# Fitting a minibinder to a ClbS/DfsB four-helix bundle

How can a small protein cover oily side chains without stranding the polar groups between them? That is the problem posed by this target, a ClbS/DfsB family four-helix bundle protein from a Chloroflexota bacterium, whose site mixes aromatic and aliphatic residues with histidines and charges. All structures and binding effects here are computed, and none has been measured.

Target sequence: MTATTGVTSQQEALALFDSEYAQAIARLRGLSREDLGRPVFGEGAGWRIRDLIAHWAMWQRLAANAAEKIAAGTPWPAEGSNLRQFNGVAVSLDELNAERQREFDARPLDECFAELESAHRALMAGLAKLPERDLLAPDGPEGIRKHFFMPGIHHFRFHREHIEAALKEGARTT

Starting binder, 73 residues: SMRPLLQQFFKELGEVAKEIGLSEEESKKLADQIDKAIDNDYTDKKTVENLRKALPDASDEDIKKIMRIFHKI

In silico complex, binder last:
């Protein structure tokens, strides 16, 4: 797994983001319908592995919207802004996640994957328009770099652990 | 300060910190450890180990509440 602190070019960053997406998608597409229905984060959390499709698509869209605004010269949103400025819908992470889960649960699985792919393509297109300095800026805990590397790399790796744990737990049934 | 992509998560992390009774100093340590976990792709196990060191007075239940919100990011 490649450390992100050594990424020094826009081309390298975009290649890595696309590679992480491709690995995440390949993992999910390789799972049976039964596996996709397994609980993740434990039985009481209310999440299935397939709910990560909606979750990743949401964060890819949020990042894509931010990249488009920055590329167009719009100032980064003011401190204290909530997710409504990007998506306009929810006041909390629980509400936002639940709404996306319901939205995706009403759709055929193939359409859910298509939306995730569409969101990823939008992010990549937006990032390609950014000045390299803006994508790679390491400034502070709120640096623009973290806002794109989180959904582009870290978020796929973070939830990959949870998918694998859920699959391992399911395999232990006797 | 955090930008909007992560702002809601860290705002809600701060609310959990208040709920479990963390001091202002402890709340800053919590945010720093979660930020490190994100930046370094730490596993849940490693993150919990680091949280226990940074928050020695936090209960196992407190750590579980923190990880629940972290999983929702």
């Amino acid at each position: 797994m490649t450390a992100t602190t050594g990424v020094t070019s826009q081309q390298e960053a975009l290649a890595l983001f696309d590679s992480e997406y491709a690995q995440a998608i390949a993992r999910l597409r390789g799972l049976s319908r039964e596996d996709l229905g397994r609980p993740v984060f434990g039985e009481g959390a209310g999440w299935r592995i397939r709910d990560l499709i909606a979750h990743w698509a949401m964060w890819q869209r949020l990042a894509a919207n931010a990249a488009e605004k920055i590329a167009a010269g719009t100032p980064w949103p003011a401190e204290g802004s909530n997710l409504r400025q990007f998506n306009g819908v929810a006041v909390s992470l629980d509400e936002l996640n639940a709404e996306r889960q319901r939205e995706f649960d009403a759709r055929p699985l193939d359409e859910c994957f298509a939306e995730l792919e569409s969101a990823h393509r939008a992010l990549m297109a937006g990032l390609a328009k950014l000045p390299e300095r803006d994508l790679l800026a390491p400034d502070g805990p709120e640096g623009i770099r973290k806002h794109f590397f989180m959904p582009g790399i870290h978020h796929f790796r973070f939830h990959r652990e949870h998918i694998e744990a859920a699959l391992k737990e399911g395999a232990r049934t006797t | 300060s955090m930008r909007p992509l992560l702002q809601q998560f860290f705002k809600e992390l701060g609310e959990v910190a208040k709920e479990i009774g963390l001091s202002e100093e402890e709340s800053k340590k919590l945010a720093d450890q979660i930020d490190k976990a994100i930046d370094n792709d730490y596993t849940d196990k490693k993150t919990v180990e680091n949280l226990r060191k940074a928050l020695p007075d936090a209960s196992d239940e407190d750590i579980k509440k923190i990880m629940r919100i972290f999983h929702k990011i």

Each candidate mutates the working design, the best binder so far, which is initially the starting sequence.

## The first and last helices

Q: Binder Glu12 lies against target Ser92 and Leu93, hydrogen bonding to the latter's backbone, while binder His71 touches target Phe41 and His162. True or false: with E12S/H71Y, the binder is no longer predicted to bind as well as the working design.

A: True, and by a wide margin. No reliable complex emerges. Serine may be too short for the hydrogen bond, or tyrosine too bulky, but the effects cannot be separated.

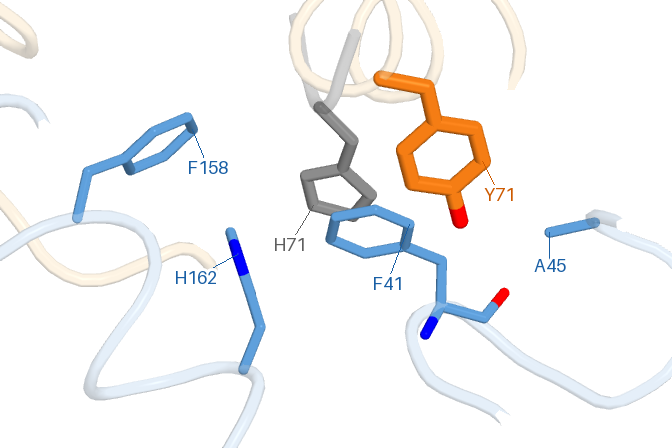
H71Y overlaid on the earlier pose near target Phe41 and His162, with the old side chain gray, the new one orange and target residues blue. Throughout, dashed lines are the polar contacts of just the one model drawn; a bond that most other predictions lack is treated as absent in the text.

Q: The binder's N-terminal Ser1 only grazes target Glu142. Which is predicted to bind more tightly, the S1M candidate or the working design?

A: Neither; they look equivalent, and Ser1 stays. Methionine reaches target Leu62 and Asn82, but a mobile chain end may gain little from such contact.

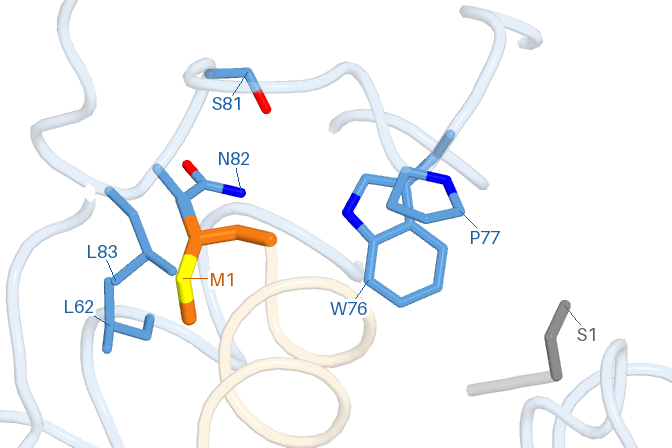
S1M near target Leu62 and Asn82, with the old binder overlaid on the new pose.

Q: Besides Ser1 near target Glu142, the binder has Phe70, in helix 4, resting on target Phe158. How would S1N/F70L change predicted engagement?

A: It leaves engagement about unchanged and is not kept. Asparagine skims target Leu62 and His147, and leucine still meets Phe158, suggesting that this contact needs no aromatic ring.

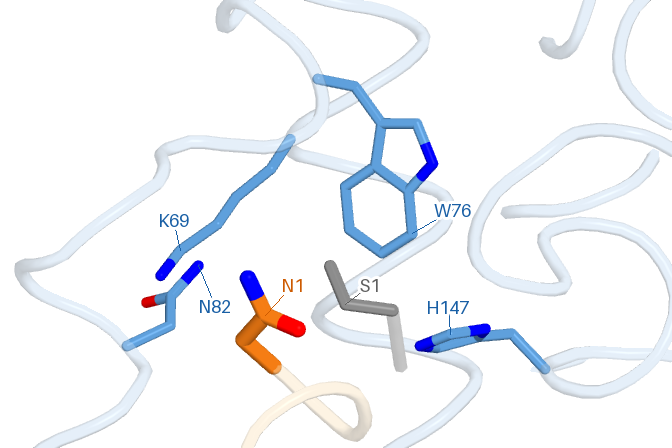
S1N near target Trp76 and His147, with the old binder overlaid on the new pose.

Q: Binder Leu6, in helix 1, leans on target Lys146. True or false: L6Q lowers predicted binding.

A: True, it binds less well in the model. Glutamine only brushes target Lys146 and Met150. A polar amide is probably a poor replacement for leucine's hydrocarbon, whether against the target or within the binder.

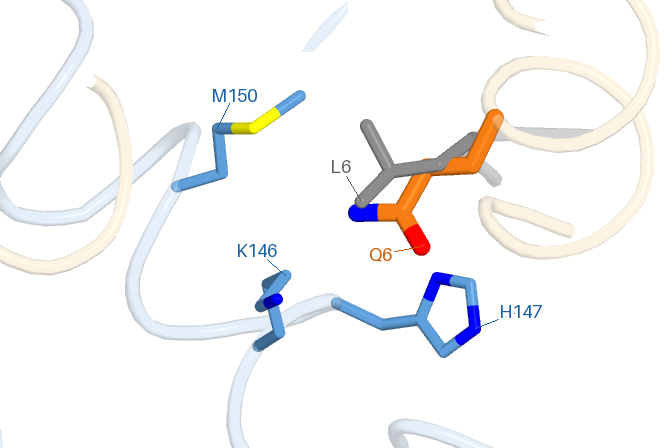
L6Q beside target Lys146, His147 and Met150.

## The central loop and the N-terminal patch

Q: Binder Asp44, in helix 3, hydrogen bonds to target His162 and, through its backbone, to Glu161, whose like charge sits close. Does D44E or the working design have the tighter predicted binding?

A: They look equivalent, so Asp44 stays. Glutamate keeps both hydrogen bonds and avoids the close charge, but binder Leu6 and Ile38 lose contacts. These changes may cancel.

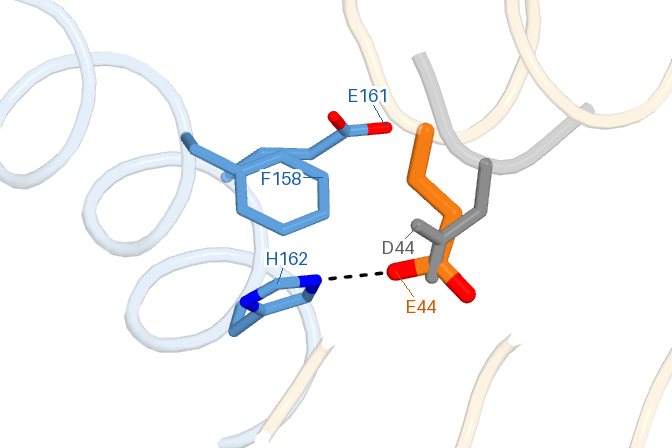
D44E beside target Phe158, Glu161 and His162.

Q: Binder Tyr42, in the loop between helices 2 and 3, makes only glancing contact with target Glu161. What does Y42F do to predicted engagement?

A: It strengthens engagement, and this candidate becomes the working design. The pose shifts: the ring settles against target Met150, His154 and Phe158, while binder Met2 gains Trp59, His147 and Pro151. Without a hydroxyl that needs water or a polar partner, the ring is probably easier to bury.

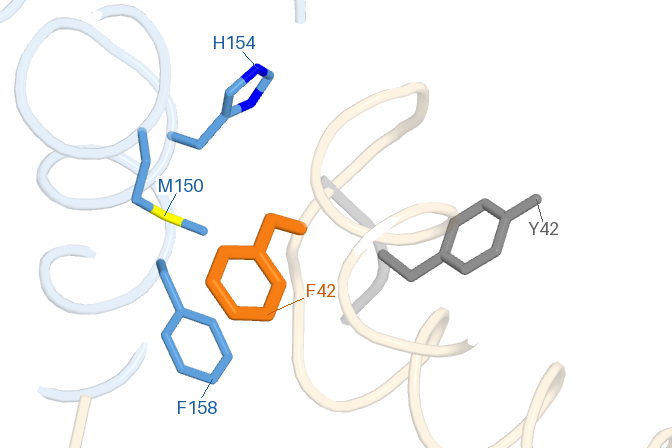
Y42F against target Met150, His154 and Phe158.

Q: Binder Met2 now covers target Trp59, His147 and Pro151, and binder Leu5 touches Trp59 and Leu96. True or false: M2L/L5Q is predicted to bind less well than the working design.

A: True, far less well. Leu2 trades target Pro151 for Leu62, and Gln5 keeps Trp59 but loses Leu96. Either leucine's shorter reach or an amide on an oily surface could be responsible.

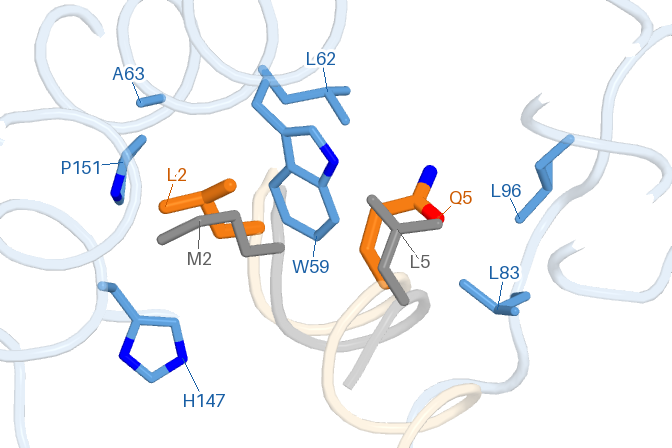
M2L/L5Q among target Trp59, Leu62, Leu96, His147 and Pro151.

Q: Binder Arg3 touches target Pro77 and forms a salt bridge with Glu142. Binder Ile38, in helix 2, contacts target Lys146 and Met150, its backbone bonding to His154. Which is predicted to bind more tightly, R3F/I38F or the working design?

A: The R3F/I38F candidate, and both mutations carry forward. Phe3 keeps Pro77, Phe38 keeps Met150, and the backbones of binder Asn40 and Asp41 now bond to His154. The lost salt bridge may have been worth little in water, though neither mutation can be credited alone.

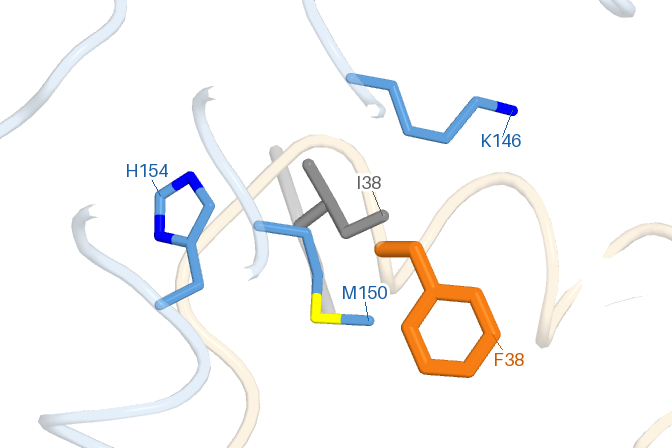
I38F beside target Lys146, Met150 and His154.

Q: Binder Thr43, in the central loop, hardly reaches target Phe158 and Glu161. How would T43Y alter predicted engagement?

A: It leaves engagement much the same, and Thr43 stays. Tyrosine lies against target Arg157 and Glu161, but covering charged residues probably offers little hydrophobic reward.

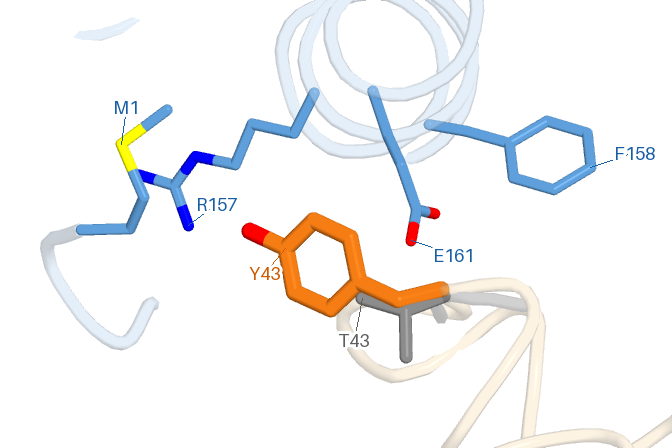
T43Y near target Arg157, Phe158 and Glu161.

Q: Binder Met2 spans target Trp59, Leu62, Ala63, His147 and Pro151, while Thr43 skims target Phe158 and Glu161. True or false: M2V/T43V weakens predicted binding.

A: True, greatly. Val43 meets Glu161, and Val2 loses His147 and Pro151. The loss of Pro151 echoes M2L/L5Q, hinting that methionine's reach matters in this pose, although both candidates carry another mutation.

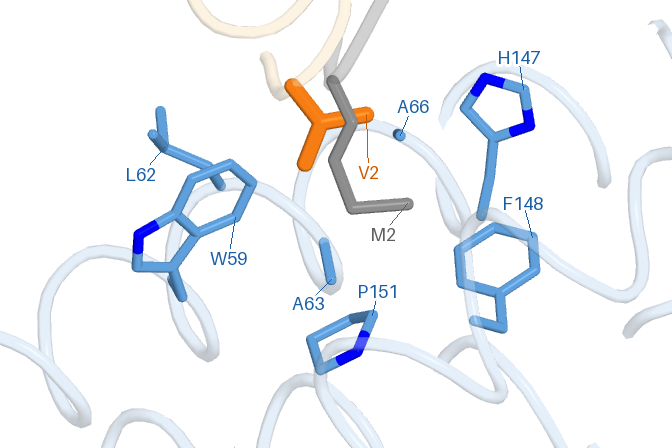
M2V near target Trp59, Leu62, His147 and Pro151.

## The histidine cluster and helix 1

Q: Binder Asp44 hydrogen bonds to target His162. The C-terminal Ile73 touches target Trp59, and its backbone bonds to His55, His155 and His159. Does the model favor D44L/I73R or the working design?

A: The working design, by far. In a shifted pose, Leu44 packs against Phe158, Glu161 and His162 but cannot make aspartate's side-chain hydrogen bond. Arg73 lies on target Leu93, with its backbone bonding to Trp59 and His155 but no longer His55 or His159. Either disruption could be costly.

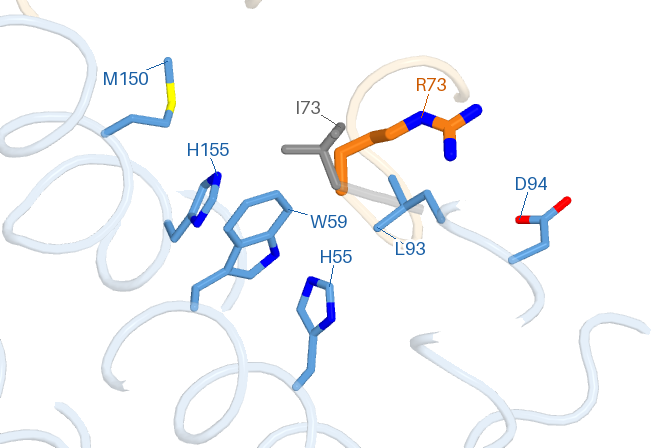
I73R among target His55, Trp59, Leu93 and His155.

Q: Binder Leu6 now grazes target Trp59 and His147, and binder His71 rests on target Phe41. How would L6S/H71W affect predicted engagement?

A: It weakens engagement sharply. Ser6 hydrogen bonds to target Arg84, and Trp71 adds Phe158 and His162, but the pose moves and binder Met2 leaves Trp59 and His147. The larger ring may displace the binder, or losing leucine may loosen helix 1.

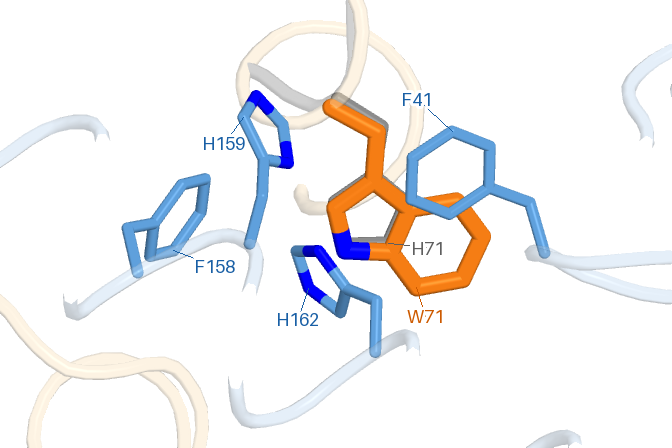
H71W among target Phe41, Phe158, His159 and His162.

Q: Binder Leu6 has only that light contact with Trp59 and His147, while Glu12 touches target Leu93 and bonds to its backbone. True or false: L6F/E12P reduces predicted binding.

A: False; it is predicted to bind about as well, and is not kept. The pose shifts, leaving Phe6 without a steady partner and Pro12 against target Asp94. Binder Phe9 gains a backbone-to-backbone hydrogen bond with Leu93, perhaps compensating for the one glutamate made.

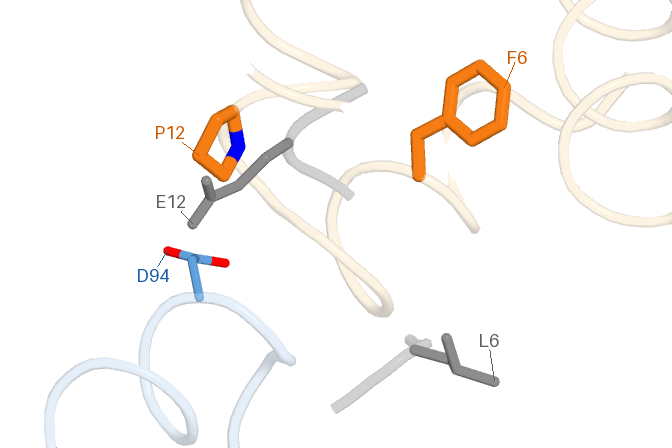
L6F/E12P with target Asp94, the old binder overlaid on the new pose.

## The Trp59 surface and the Phe158 side

Q: Binder Leu5, early in helix 1, touches target Trp59, and binder Asn50, in helix 3, has no steady target contact. Which is predicted to bind more tightly, L5P/N50F or the working design?

A: The L5P/N50F candidate, which becomes the working design. Pro5 nestles among target Trp59, Leu62, Leu83, Phe86 and Leu96, and binder Phe3 moves onto Trp59 and Leu62 as Met2 withdraws. Proline is well tolerated in a helix's first turn and may fix this segment in a useful shape. Phe50 makes no steady contact, but an indirect contribution cannot be excluded.

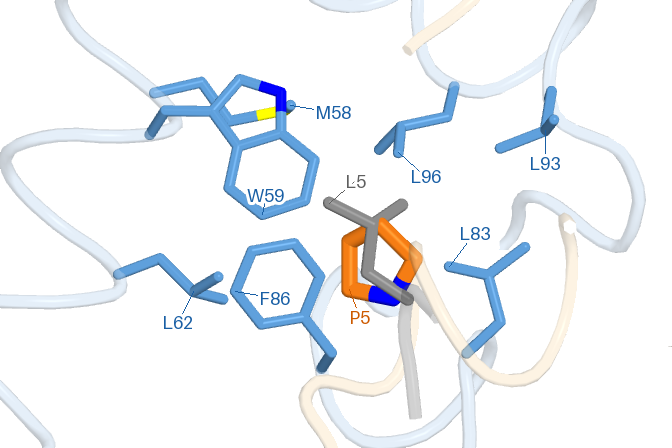
L5P among target Trp59, Leu62, Leu83, Phe86 and Leu96.

Q: Binder Phe3 now sits among target Trp59, Leu62, Ala63, Ala66, Trp76 and His147, while binder Lys46, in helix 3, grazes target Met1. How would F3R/K46E change predicted engagement?

A: It weakens engagement greatly. The pose shifts, Arg3 only brushes target Leu83, and Glu46 has no stable partner. Replacing an enclosed ring with a charge is the likelier cause, though it is not tested alone.

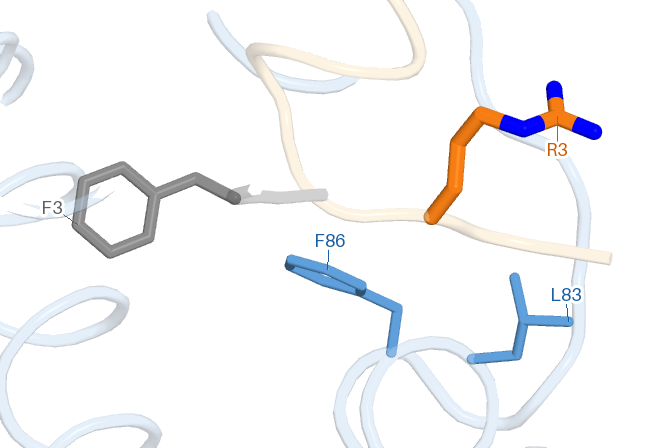
F3R near target Leu83 and Phe86, with the old binder overlaid on the new pose.

Q: Binder Asp44 hydrogen bonds to target Glu161 and His162. Binder Ile73 touches target Trp59, its backbone bonding to His55, Trp59 and His155. True or false: D44N/I73H falls short of the working design in predicted binding.

A: True, far short, with no dependable pose to inspect. As with D44L/I73R, the binder gives up both an acid and a nonpolar terminal side chain, so either could be what matters.

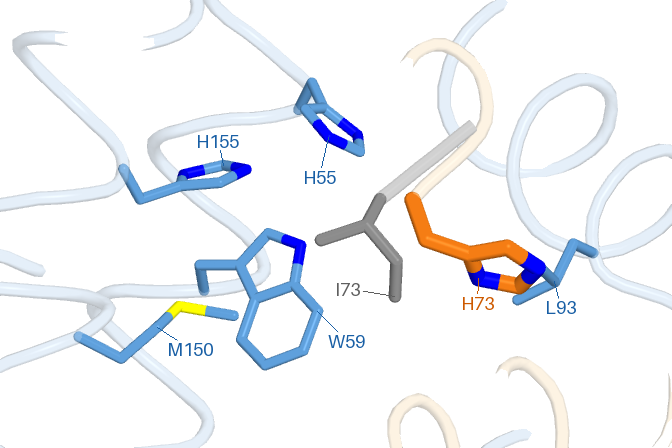
I73H overlaid on the earlier pose near target His55, Trp59 and His155.

Q: Binder Pro5 contacts target Trp59, Leu62, Leu83, Phe86 and Leu96, and His71 touches target Phe41. Is P5I/H71N or the working design expected to bind more tightly?

A: The working design. Asn71 keeps Phe41 and gains a hydrogen bond to target His162, but Ile5 loses Phe86 and neighboring binder residues lose contacts too. Proline's shape may matter beyond its greasiness, though H71N could share the blame.

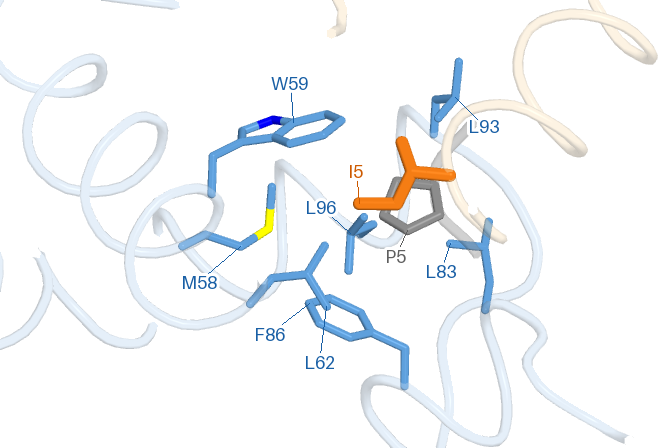
P5I among target Trp59, Leu62, Leu83, Phe86 and Leu96.

Q: Binder Phe42 lies against target Met150, His154 and Phe158, and His71 against target Phe41. What does F42H/H71Y do to predicted engagement?

A: It weakens engagement severely, and no credible complex forms. A polar ring probably suits position 42 poorly, as tyrosine suggested. However, H71Y also appears in E12S/H71Y, which likewise gives no reliable pose, so it may be responsible instead.

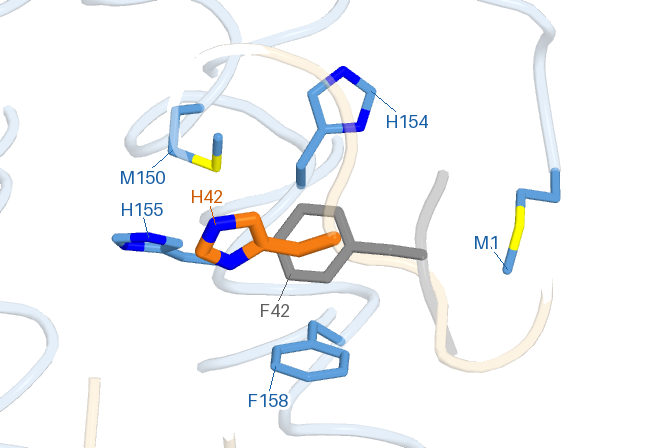
F42H overlaid on the earlier pose near target Met150, His154 and Phe158.

## The whole interface

The best design carries R3F/L5P/I38F/Y42F/N50F. It is predicted to bind far better than the start, with a confidently modelled interface.

Final sequence: SMFPPLQQFFKELGEVAKEIGLSEEESKKLADQIDKAFDNDFTDKKTVEFLRKALPDASDEDIKKIMRIFHKI

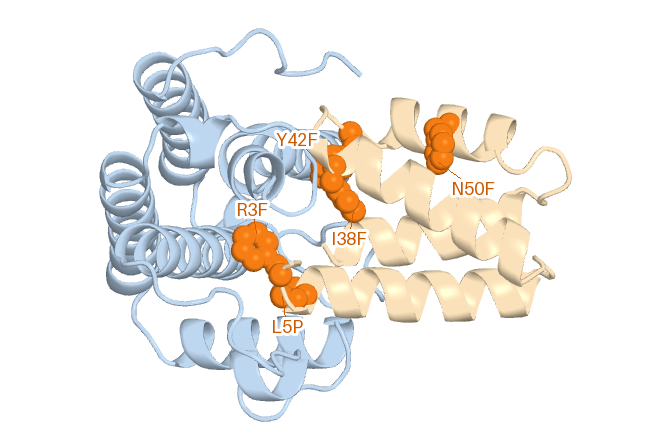
The final complex, with the target pale blue, the binder pale orange and the side chains that differ from the start as orange spheres.

The predictions favor nonpolar side chains on two patches. Binder Phe3 and Pro5 cover the surface around target Trp59 and Leu62, while Phe38 and Phe42 meet target Met150, with Phe42 also reaching His154 and Phe158. Of these, only Phe42 shows its benefit in isolation.

Around the patches, the models favor keeping the polar partners: binder Asp35 with target Lys146, Asp39 with Arg145, Asp41 with Arg157, Lys72 with Asp94, and an acid at position 44 with His162. Binder Ile73 holds its backbone against target His55, Trp59 and His155.

The predictions disfavor a polar residue at binder position 6 and, less certainly because the mutations come in pairs, polar side chains at 3, 5, 42 and 73 or larger rings at 71. Extra contact at positions 1 and 43 brings no predicted gain.